# Designing a Two-Helix Binder for a Rhabditida Amidohydrolase

The target is an amidohydrolase from Rhabditida; the chain shown may be one domain of a longer protein. The binder is a minibinder of 66 residues, folded as two helices joined by a short loop.

Target sequence: MASWCADHLRDTNAWSLEGLPLSVNSDEAAKMFDSAVRQLVSWTDCEQLGGISGTMERMMNAEPEFLMGRVFSLGLDAIGTGKSVRRHPSYKAELDVLLADSANLGTIREQRHAKAVHFFANGWD

Starting binder sequence: DEEIVKLLSSFLPDFQKMLRVVVEDAKKENPEDAEELEELFEDLIADLVEFVARTLRRYERRRRRR

Predicted starting complex, target first:
Amino acid sequence: MASWCADHLRDTNAWSLEGLPLSVNSDEAAKMFDSAVRQLVSWTDCEQLGGISGTMERMMNAEPEFLMGRVFSLGLDAIGTGKSVRRHPSYKAELDVLLADSANLGTIREQRHAKAVHFFANGWD
Amino acid sequence: DEEIVKLLSSFLPDFQKMLRVVVEDAKKENPEDAEELEELFEDLIADLVEFVARTLRRYERRRRRR
């Protein structure tokens, strides 16, 4: 059932207890991140949260600066929607800002994720 | 080159661990679907590895061209 994608979601402390700490202040953002990942891995939409798109929107509204949320969102755009830096200048701008922000704000783990998404979406630069 | 390989070899296991944590929750909540969920996870990882491999091949070809 897709309802489990909205039940007992990990807050910031729960992510840390898994050994996967997030640089996030909002428990709402951390929970929406958990739900979005659940929807991806199960290939389901949680209607209660408006599908993965609604979940991601709620996540970013709760904490627009949430680094791993931005990494996940931009990664999905590259893999799932076929966006490219050549076709979507605003997408390129978002990737560049993400990379710059990660260098100043993220843990080393998170910086690696930001660099990987940037590299992946831009090809190999 | 070495920096890119280092980046990919450190990023991928961390991302897989995060996905695995969530997949185990899904299998616990949906035991009758556990095998299908495992297959979906394996397919997702395979697609990710293939995208990484394609990106590296493009990078290497472009480095060799003038």

Every structure and every binding outcome below was computed with a model; nothing was measured in the lab.

## The site

The target surface is mostly helical and mixes greasy and charged patches. One region holds W4, W15, F33, V37, R38 and V41, with H8 and R10 on a loop nearby. Another holds R109, R112, H113, A116, F119 and F120, followed by a loop with G123 and W124. Loop residues G19 and L20 sit beside the acidic E18.

In the binder, helix 1 runs from near the start of the chain to about E29, and helix 2 from about D33 to the end. The model could not place the starting design on the target with confidence, so its contacts can't be described. Each mutant was built on the best design so far and compared with it.

## T55F

T55 lies in the second half of the binder's helix 2. This mutation replaced a small polar side chain with a large aromatic one.

Predicted affinity was essentially unchanged, and the starting design stayed the best so far. The mutant had no reliable placement either, so there are no contacts with which to explain the result.

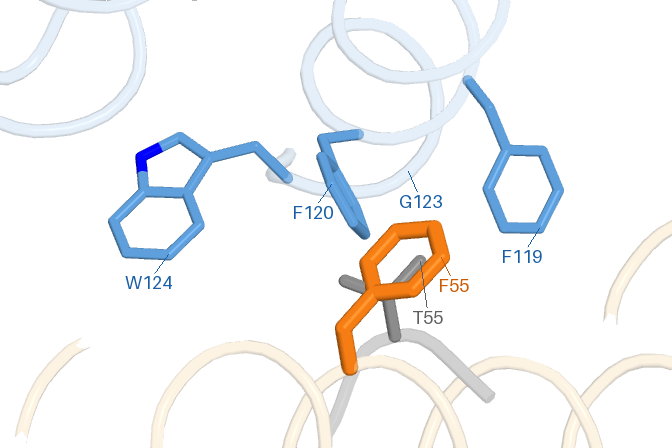
The T55F mutation, with the old side chain in gray, the new one in orange and target residues F119, F120, G123 and W124 in blue. Here and below, any dashes link polar atoms that lie close in one sampled model; a bond that most other predictions lack is treated as absent in the text.

## F11Y, L19R and V21I

All three positions are on the binder's helix 1. F11Y added a hydroxyl to an aromatic ring, L19R swapped a greasy side chain for a positively charged one, and V21I made a greasy side chain slightly larger.

This mutant was a poorer predicted binder, and its mutations were dropped. Its placement remained uncertain. The arginine is the most drastic change in character, but nothing here separates its effect from the other two.

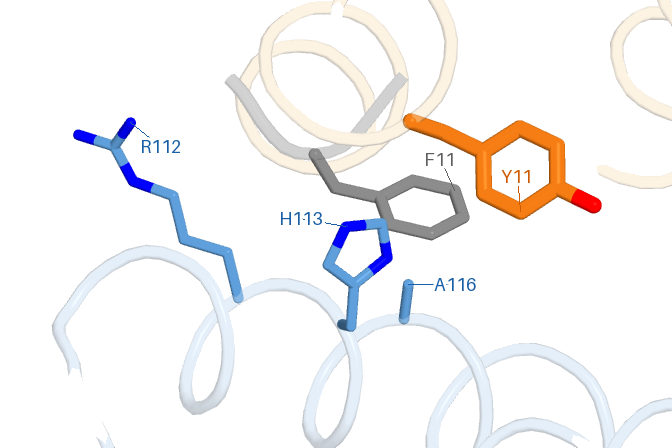
The F11Y mutation, shown with target residues R112, H113 and A116.

## V22T, Y59M and R62Y

V22 is on helix 1; Y59 and R62 are near the end of helix 2. V22T made a greasy position more polar, Y59M removed an aromatic ring, and R62Y traded a positive charge for one.

The combination was predicted to bind more weakly, so the starting design carried on unchanged. With no dependable pose before or after, the contacts can't say which mutation did the harm.

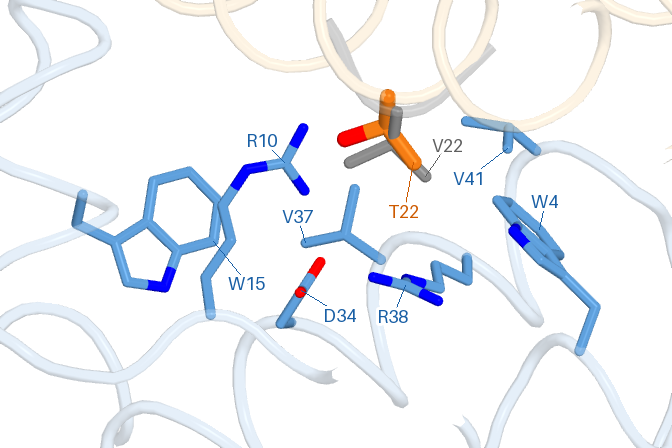
The V22T mutation, shown with target residues W4, R10, W15, D34, V37, R38 and V41.

## A26L

A26 sits towards the end of helix 1. Alanine offers only a methyl group, whereas leucine reaches further and is greasier.

Predicted affinity was far higher, and A26L became part of the best design so far. The model now placed the binder with confidence, with L26 against the target's W4 and R38. A likely reason is that the larger side chain buries more greasy surface there than alanine could.

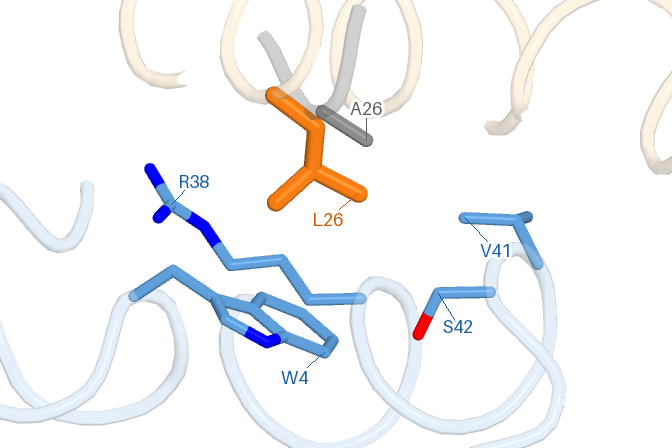
The A26L mutation, shown with target residues W4, R38, V41 and S42.

## F11L

With a confident pose available, F11 could be seen resting against the target's H113, A116 and F120. F11L kept the position greasy but gave up the aromatic ring.

The mutant was predicted to bind much more weakly, and F11 was kept. The confident placement disappeared. Leucine is smaller and has no flat ring, so it probably fills this spot beside H113 and F120 less well.

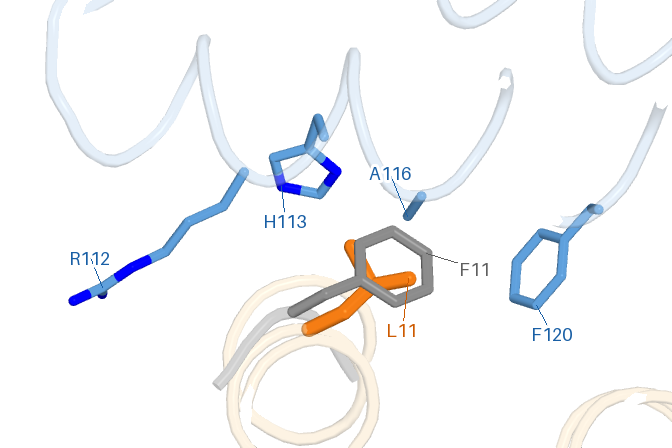
The F11L mutation, shown with target residues R112, H113, A116 and F120.

## F15L, L19W and T55V

In the best design so far, F15 packed against the target's H113, L19 against V41, and T55 against F119, F120 and G123. F15L removed a ring, L19W introduced a much bulkier one, and T55V exchanged a hydroxyl for a methyl group.

Together they were predicted to diminish binding severely, and none was kept. The model lost its confident placement, so no new contacts can be read. The large tryptophan may not have fitted at position 19, but the three effects can't be told apart.

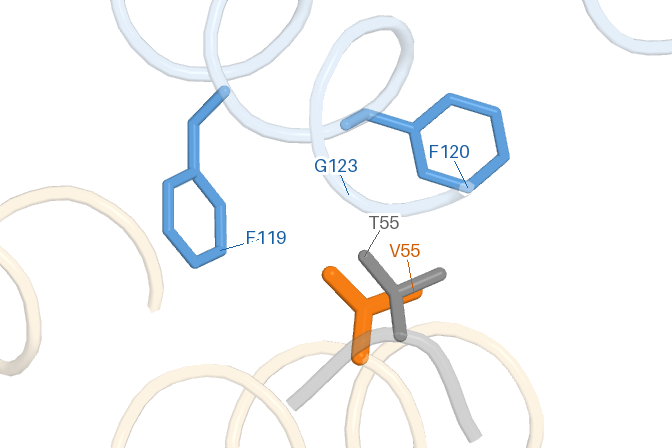
The T55V mutation, shown with target residues F119, F120 and G123.

## T55A

Here position 55 was changed alone, cutting threonine back to alanine. T55 had been touching the target's F119, F120 and G123.

Predicted binding barely moved, and threonine stayed in the best design so far. A55 kept only the contact with F120. Elsewhere, the binder's L44 gained a contact with the target's L40, while V21 lost its contact with E18. The interface probably depends little on the threonine's extra atoms.

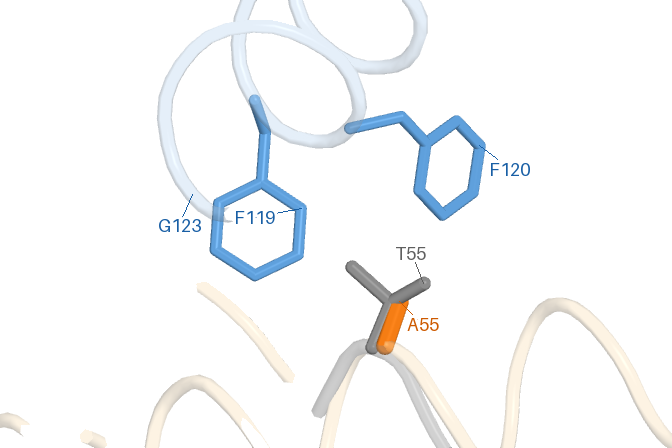
The T55A mutation, shown with target residues F119, F120 and G123.

## L56K

L56, next along helix 2, had no lasting contact with the target. L56K replaced its greasy side chain with a long, positively charged one.

Even so, the mutant was a far poorer predicted binder, and L56 was retained. The confident pose was gone. Target contacts don't explain this; one possibility is that leucine helps hold the binder's own helices together, where a charge would be unwelcome.

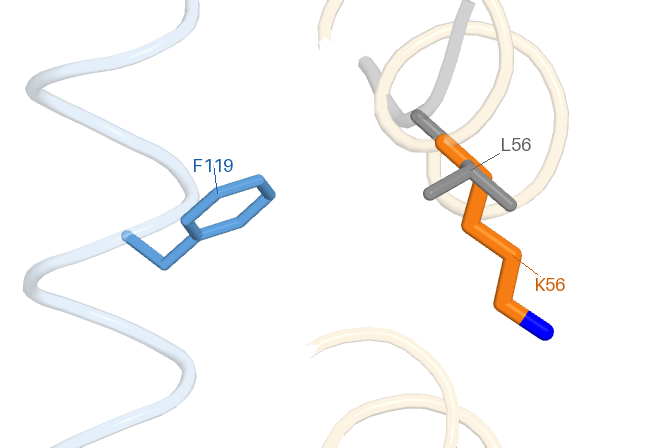
The L56K mutation, shown with target residue F119.

## D14L, D25N and R62M

D14 packed against the target's R109, formed a salt bridge with it and hydrogen-bonded to H113. D25 made salt bridges with R10 and R38, though it also sat near the like-charged D34. R62 hydrogen-bonded to the backbone of N122, G123 and D125. The mutations removed all three charges.

Predicted affinity fell sharply, and the mutant was set aside. The binder took up a different pose in which L14 and N25 had no steady contact with the target, while M62 lay against H8. Losing two acids that had faced arginines is a plausible cause, but R62M changed at the same time.

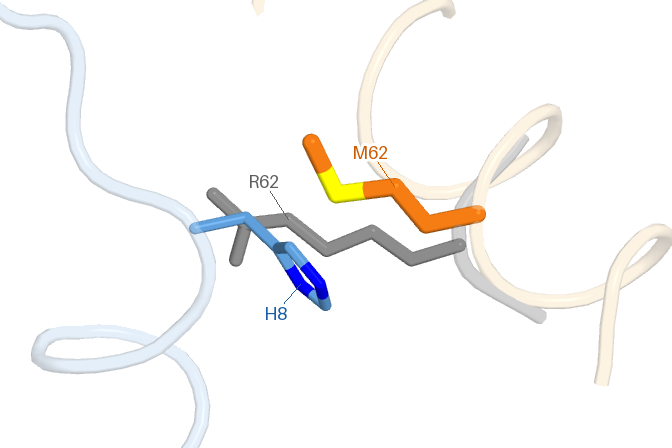
The R62M mutation, with the old binder laid onto the new pose and target residue H8 shown.

## L8K, D14E and V21F

L8 packed against the target's F120, and V21 against E18 and L20. D14 had the same contacts with R109 and H113 as before. L8K put a charge in a greasy spot, D14E kept the negative charge on a longer side chain, and V21F added a bulky ring.

This combination, too, was predicted to bind far more weakly, and it was not carried forward. The pose shifted again, and none of the three new side chains kept a steady target contact. Lysine is a poor match for F120's greasy ring, which may have contributed, but the mutations can't be ranked.

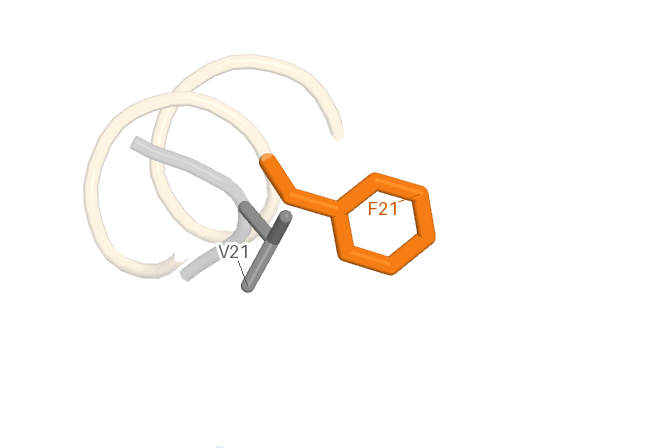
The V21F mutation, with the old binder laid onto the new pose and no target residue close enough to be drawn.

## F15S, K17R and R62W

F15 packed against the target's H113, K17 lay against L20, and R62 hydrogen-bonded to the backbone of N122, G123 and D125. F15S cut a ring down to a small polar group, K17R kept the positive charge, and R62W exchanged a charge for a large aromatic surface.

The mutant was predicted to bind more tightly, and all three mutations joined A26L in the best design so far. S15 made only slight contact with H113. R17 kept L20 and added a hydrogen bond to the backbone of G19, while W62 packed against W124. Nearby, D14 switched its salt bridge from R109 to R112 and lost its hydrogen bond to H113; D25 lost its salt bridge with R38; and D33 and L37 came to pack against W4. The new contacts of R17 and W62 may account for the gain, but the mutations were not separated.

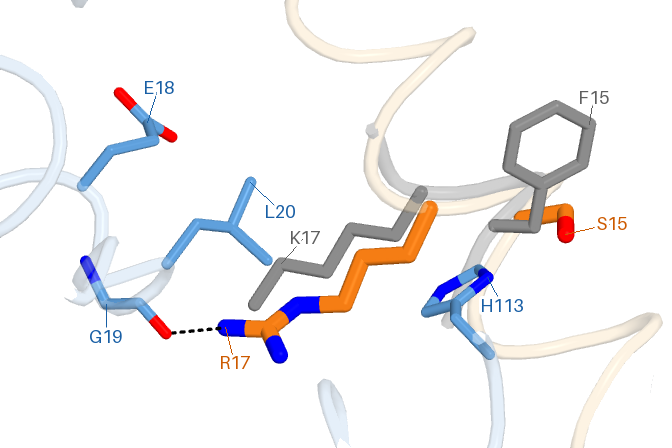
The K17R and F15S mutations, shown with target residues E18, G19, L20 and H113.

## L40N, L44V and F51A

These three lie along the binder's helix 2. L40 packed against the target's S42 and W43, L44 against L40 and V41, and F51 against I79 and F120. Each mutation made its side chain smaller or more polar.

The result was a lower predicted affinity, and the best design so far stood. N40 kept W43 and hydrogen-bonded to the backbone of S42, V44 moved to W43, and A51 made only faint contact with I79 and F120. Elsewhere, S15 gained a hydrogen bond to H113 and M18 a contact with M68, while R65 lost its hydrogen bond to the backbone of D125. Reduced greasy contact is a reasonable suspect, though not one that can be tied to a single position.

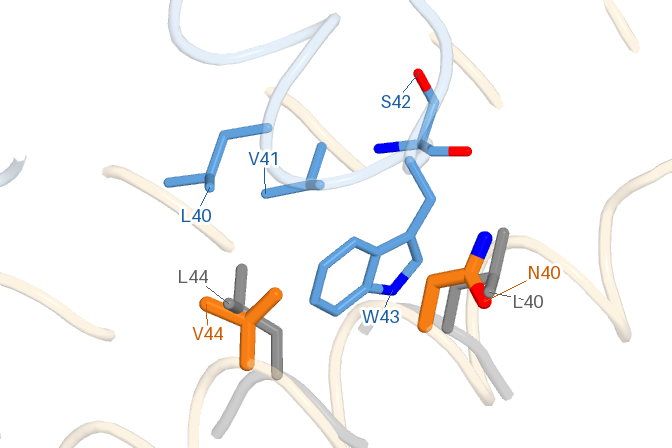
The L40N and L44V mutations, shown with target residues L40, V41, S42 and W43.

## F51A

This mutant carried F51A alone, removing the ring that had packed against the target's I79 and F120.

It was predicted to bind about as well as the best design so far, which kept its phenylalanine. A51 still touched F120 but not I79. D14 returned to a salt bridge with R109 and a hydrogen bond to H113, giving up its salt bridge with R112, and R17 came near the like-charged R109. The regained D14 contacts may offset the lost ring. On its own, then, F51A does not account for the previous mutant's drop.

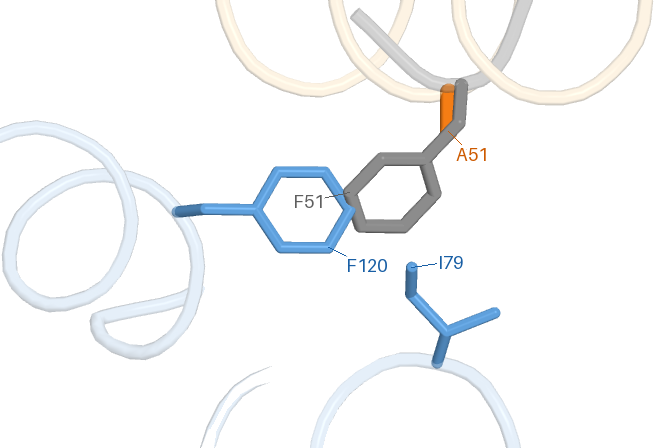
The F51A mutation, shown with target residues I79 and F120.

## I4L, D47A and V52A

I4, near the start of helix 1, packed against the target's F119. On helix 2, D47 made marginal contact with W43, and V52 packed against F120. I4L reshaped a greasy side chain, D47A removed a charge, and V52A trimmed a greasy side chain.

Predicted binding was much weaker, and none of the three was adopted. Yet L4 still met F119 and A52 still met F120; only A47 lost its slight contact. The larger losses lay elsewhere: E29 no longer reached H8 or R38, and N30 lost its hydrogen bond to W4. The contacts don't show how the mutations caused this.

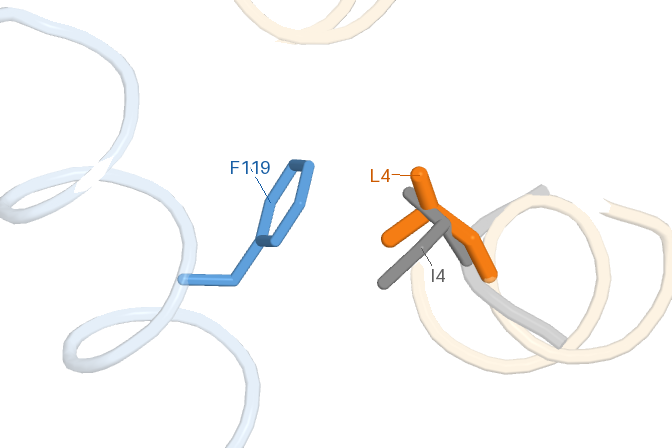
The I4L mutation, shown with target residue F119.

## L37K

L37, early in helix 2, packed against the target's W4. L37K put a positive charge on a longer side chain there.

The mutant was a far poorer predicted binder, and L37 stayed. No confident placement survived. Lysine's charge is probably a poor substitute for leucine's greasy surface against a tryptophan.

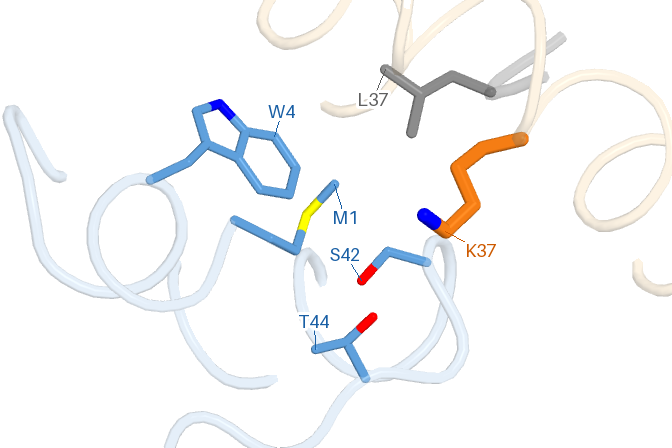
The L37K mutation, shown with target residues M1, W4, S42 and T44.

## Y59M

Y59, towards the end of helix 2, packed against the target's F119 and W124. Y59M, seen earlier as part of a combination, was now tested alone.

Predicted affinity dropped steeply, so tyrosine was kept, and the model could no longer place the binder confidently. Methionine is greasy but has no ring, which suggests that aromatic character matters beside F119 and W124.

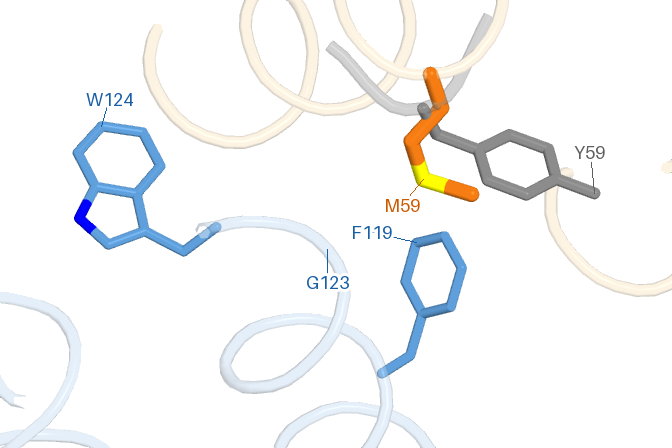
The Y59M mutation, shown with target residues F119, G123 and W124.

## R17L

R17 hydrogen-bonded to the backbone of the target's G19 and packed against L20. R17L kept a greasy side chain but removed the charge.

This was predicted to weaken binding greatly, and R17 remained. The confident pose vanished. Leucine could still pack against L20, but its side chain can't form a hydrogen bond, which may be why it fell short.

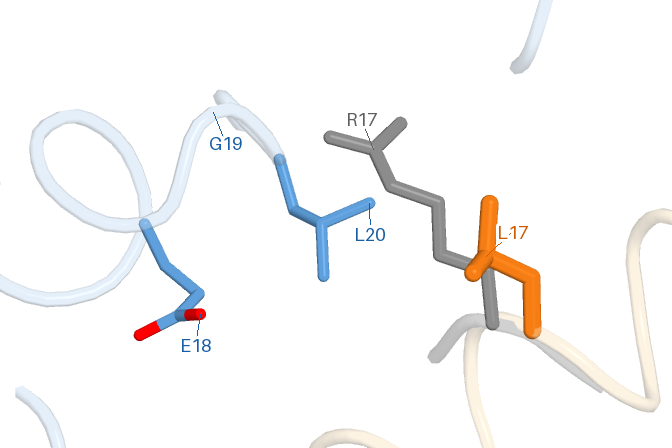
The R17L mutation, laid onto the earlier design's pose, with target residues E18, G19 and L20 shown.

## The final design

The overall best was the mutant that combined F15S, K17R and R62W with the earlier A26L. It is predicted to bind far more tightly than the starting design, with a confident pose.

Final binder sequence: DEEIVKLLSSFLPDSQRMLRVVVEDLKKENPEDAEELEELFEDLIADLVEFVARTLRRYERWRRRR

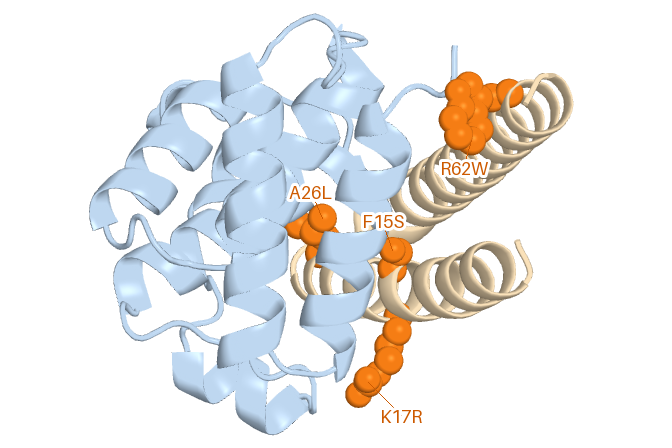
The whole final complex, with the target in pale blue, the binder in pale orange and the side chains that differ from the start as orange spheres.

## What this target wants from a binder

The predictions favor greasy side chains around the target's W4: leucine at binder position 26, where alanine did far worse, and leucine at 37, where lysine was heavily penalized. Around H113, F119, F120 and W124 they favor aromatic rings at 11 and 59, since leucine and methionine were poor replacements. W62 adds a ring against W124, but it arrived with two other mutations, so its own value is unproven.

Near G19 and L20, position 17 suits a long, positively charged side chain that can also hydrogen-bond. Leucine failed there, while arginine's advantage over lysine was never isolated. The acids D14 and D25 face target arginines and look worth keeping, though they were changed only in combinations.

Some positions are more forgiving. T55 accepted alanine in the confident pose, and F51A alone cost little. Positions 40 and 44 call for caution, because shrinking or polarizing them together with F51A lowered predicted affinity.

What to avoid is a charge in a greasy contact, as at 37, or the loss of a ring at 11 or 59. L56 adds a further warning: a residue with no steady target contact can still matter greatly to predicted binding.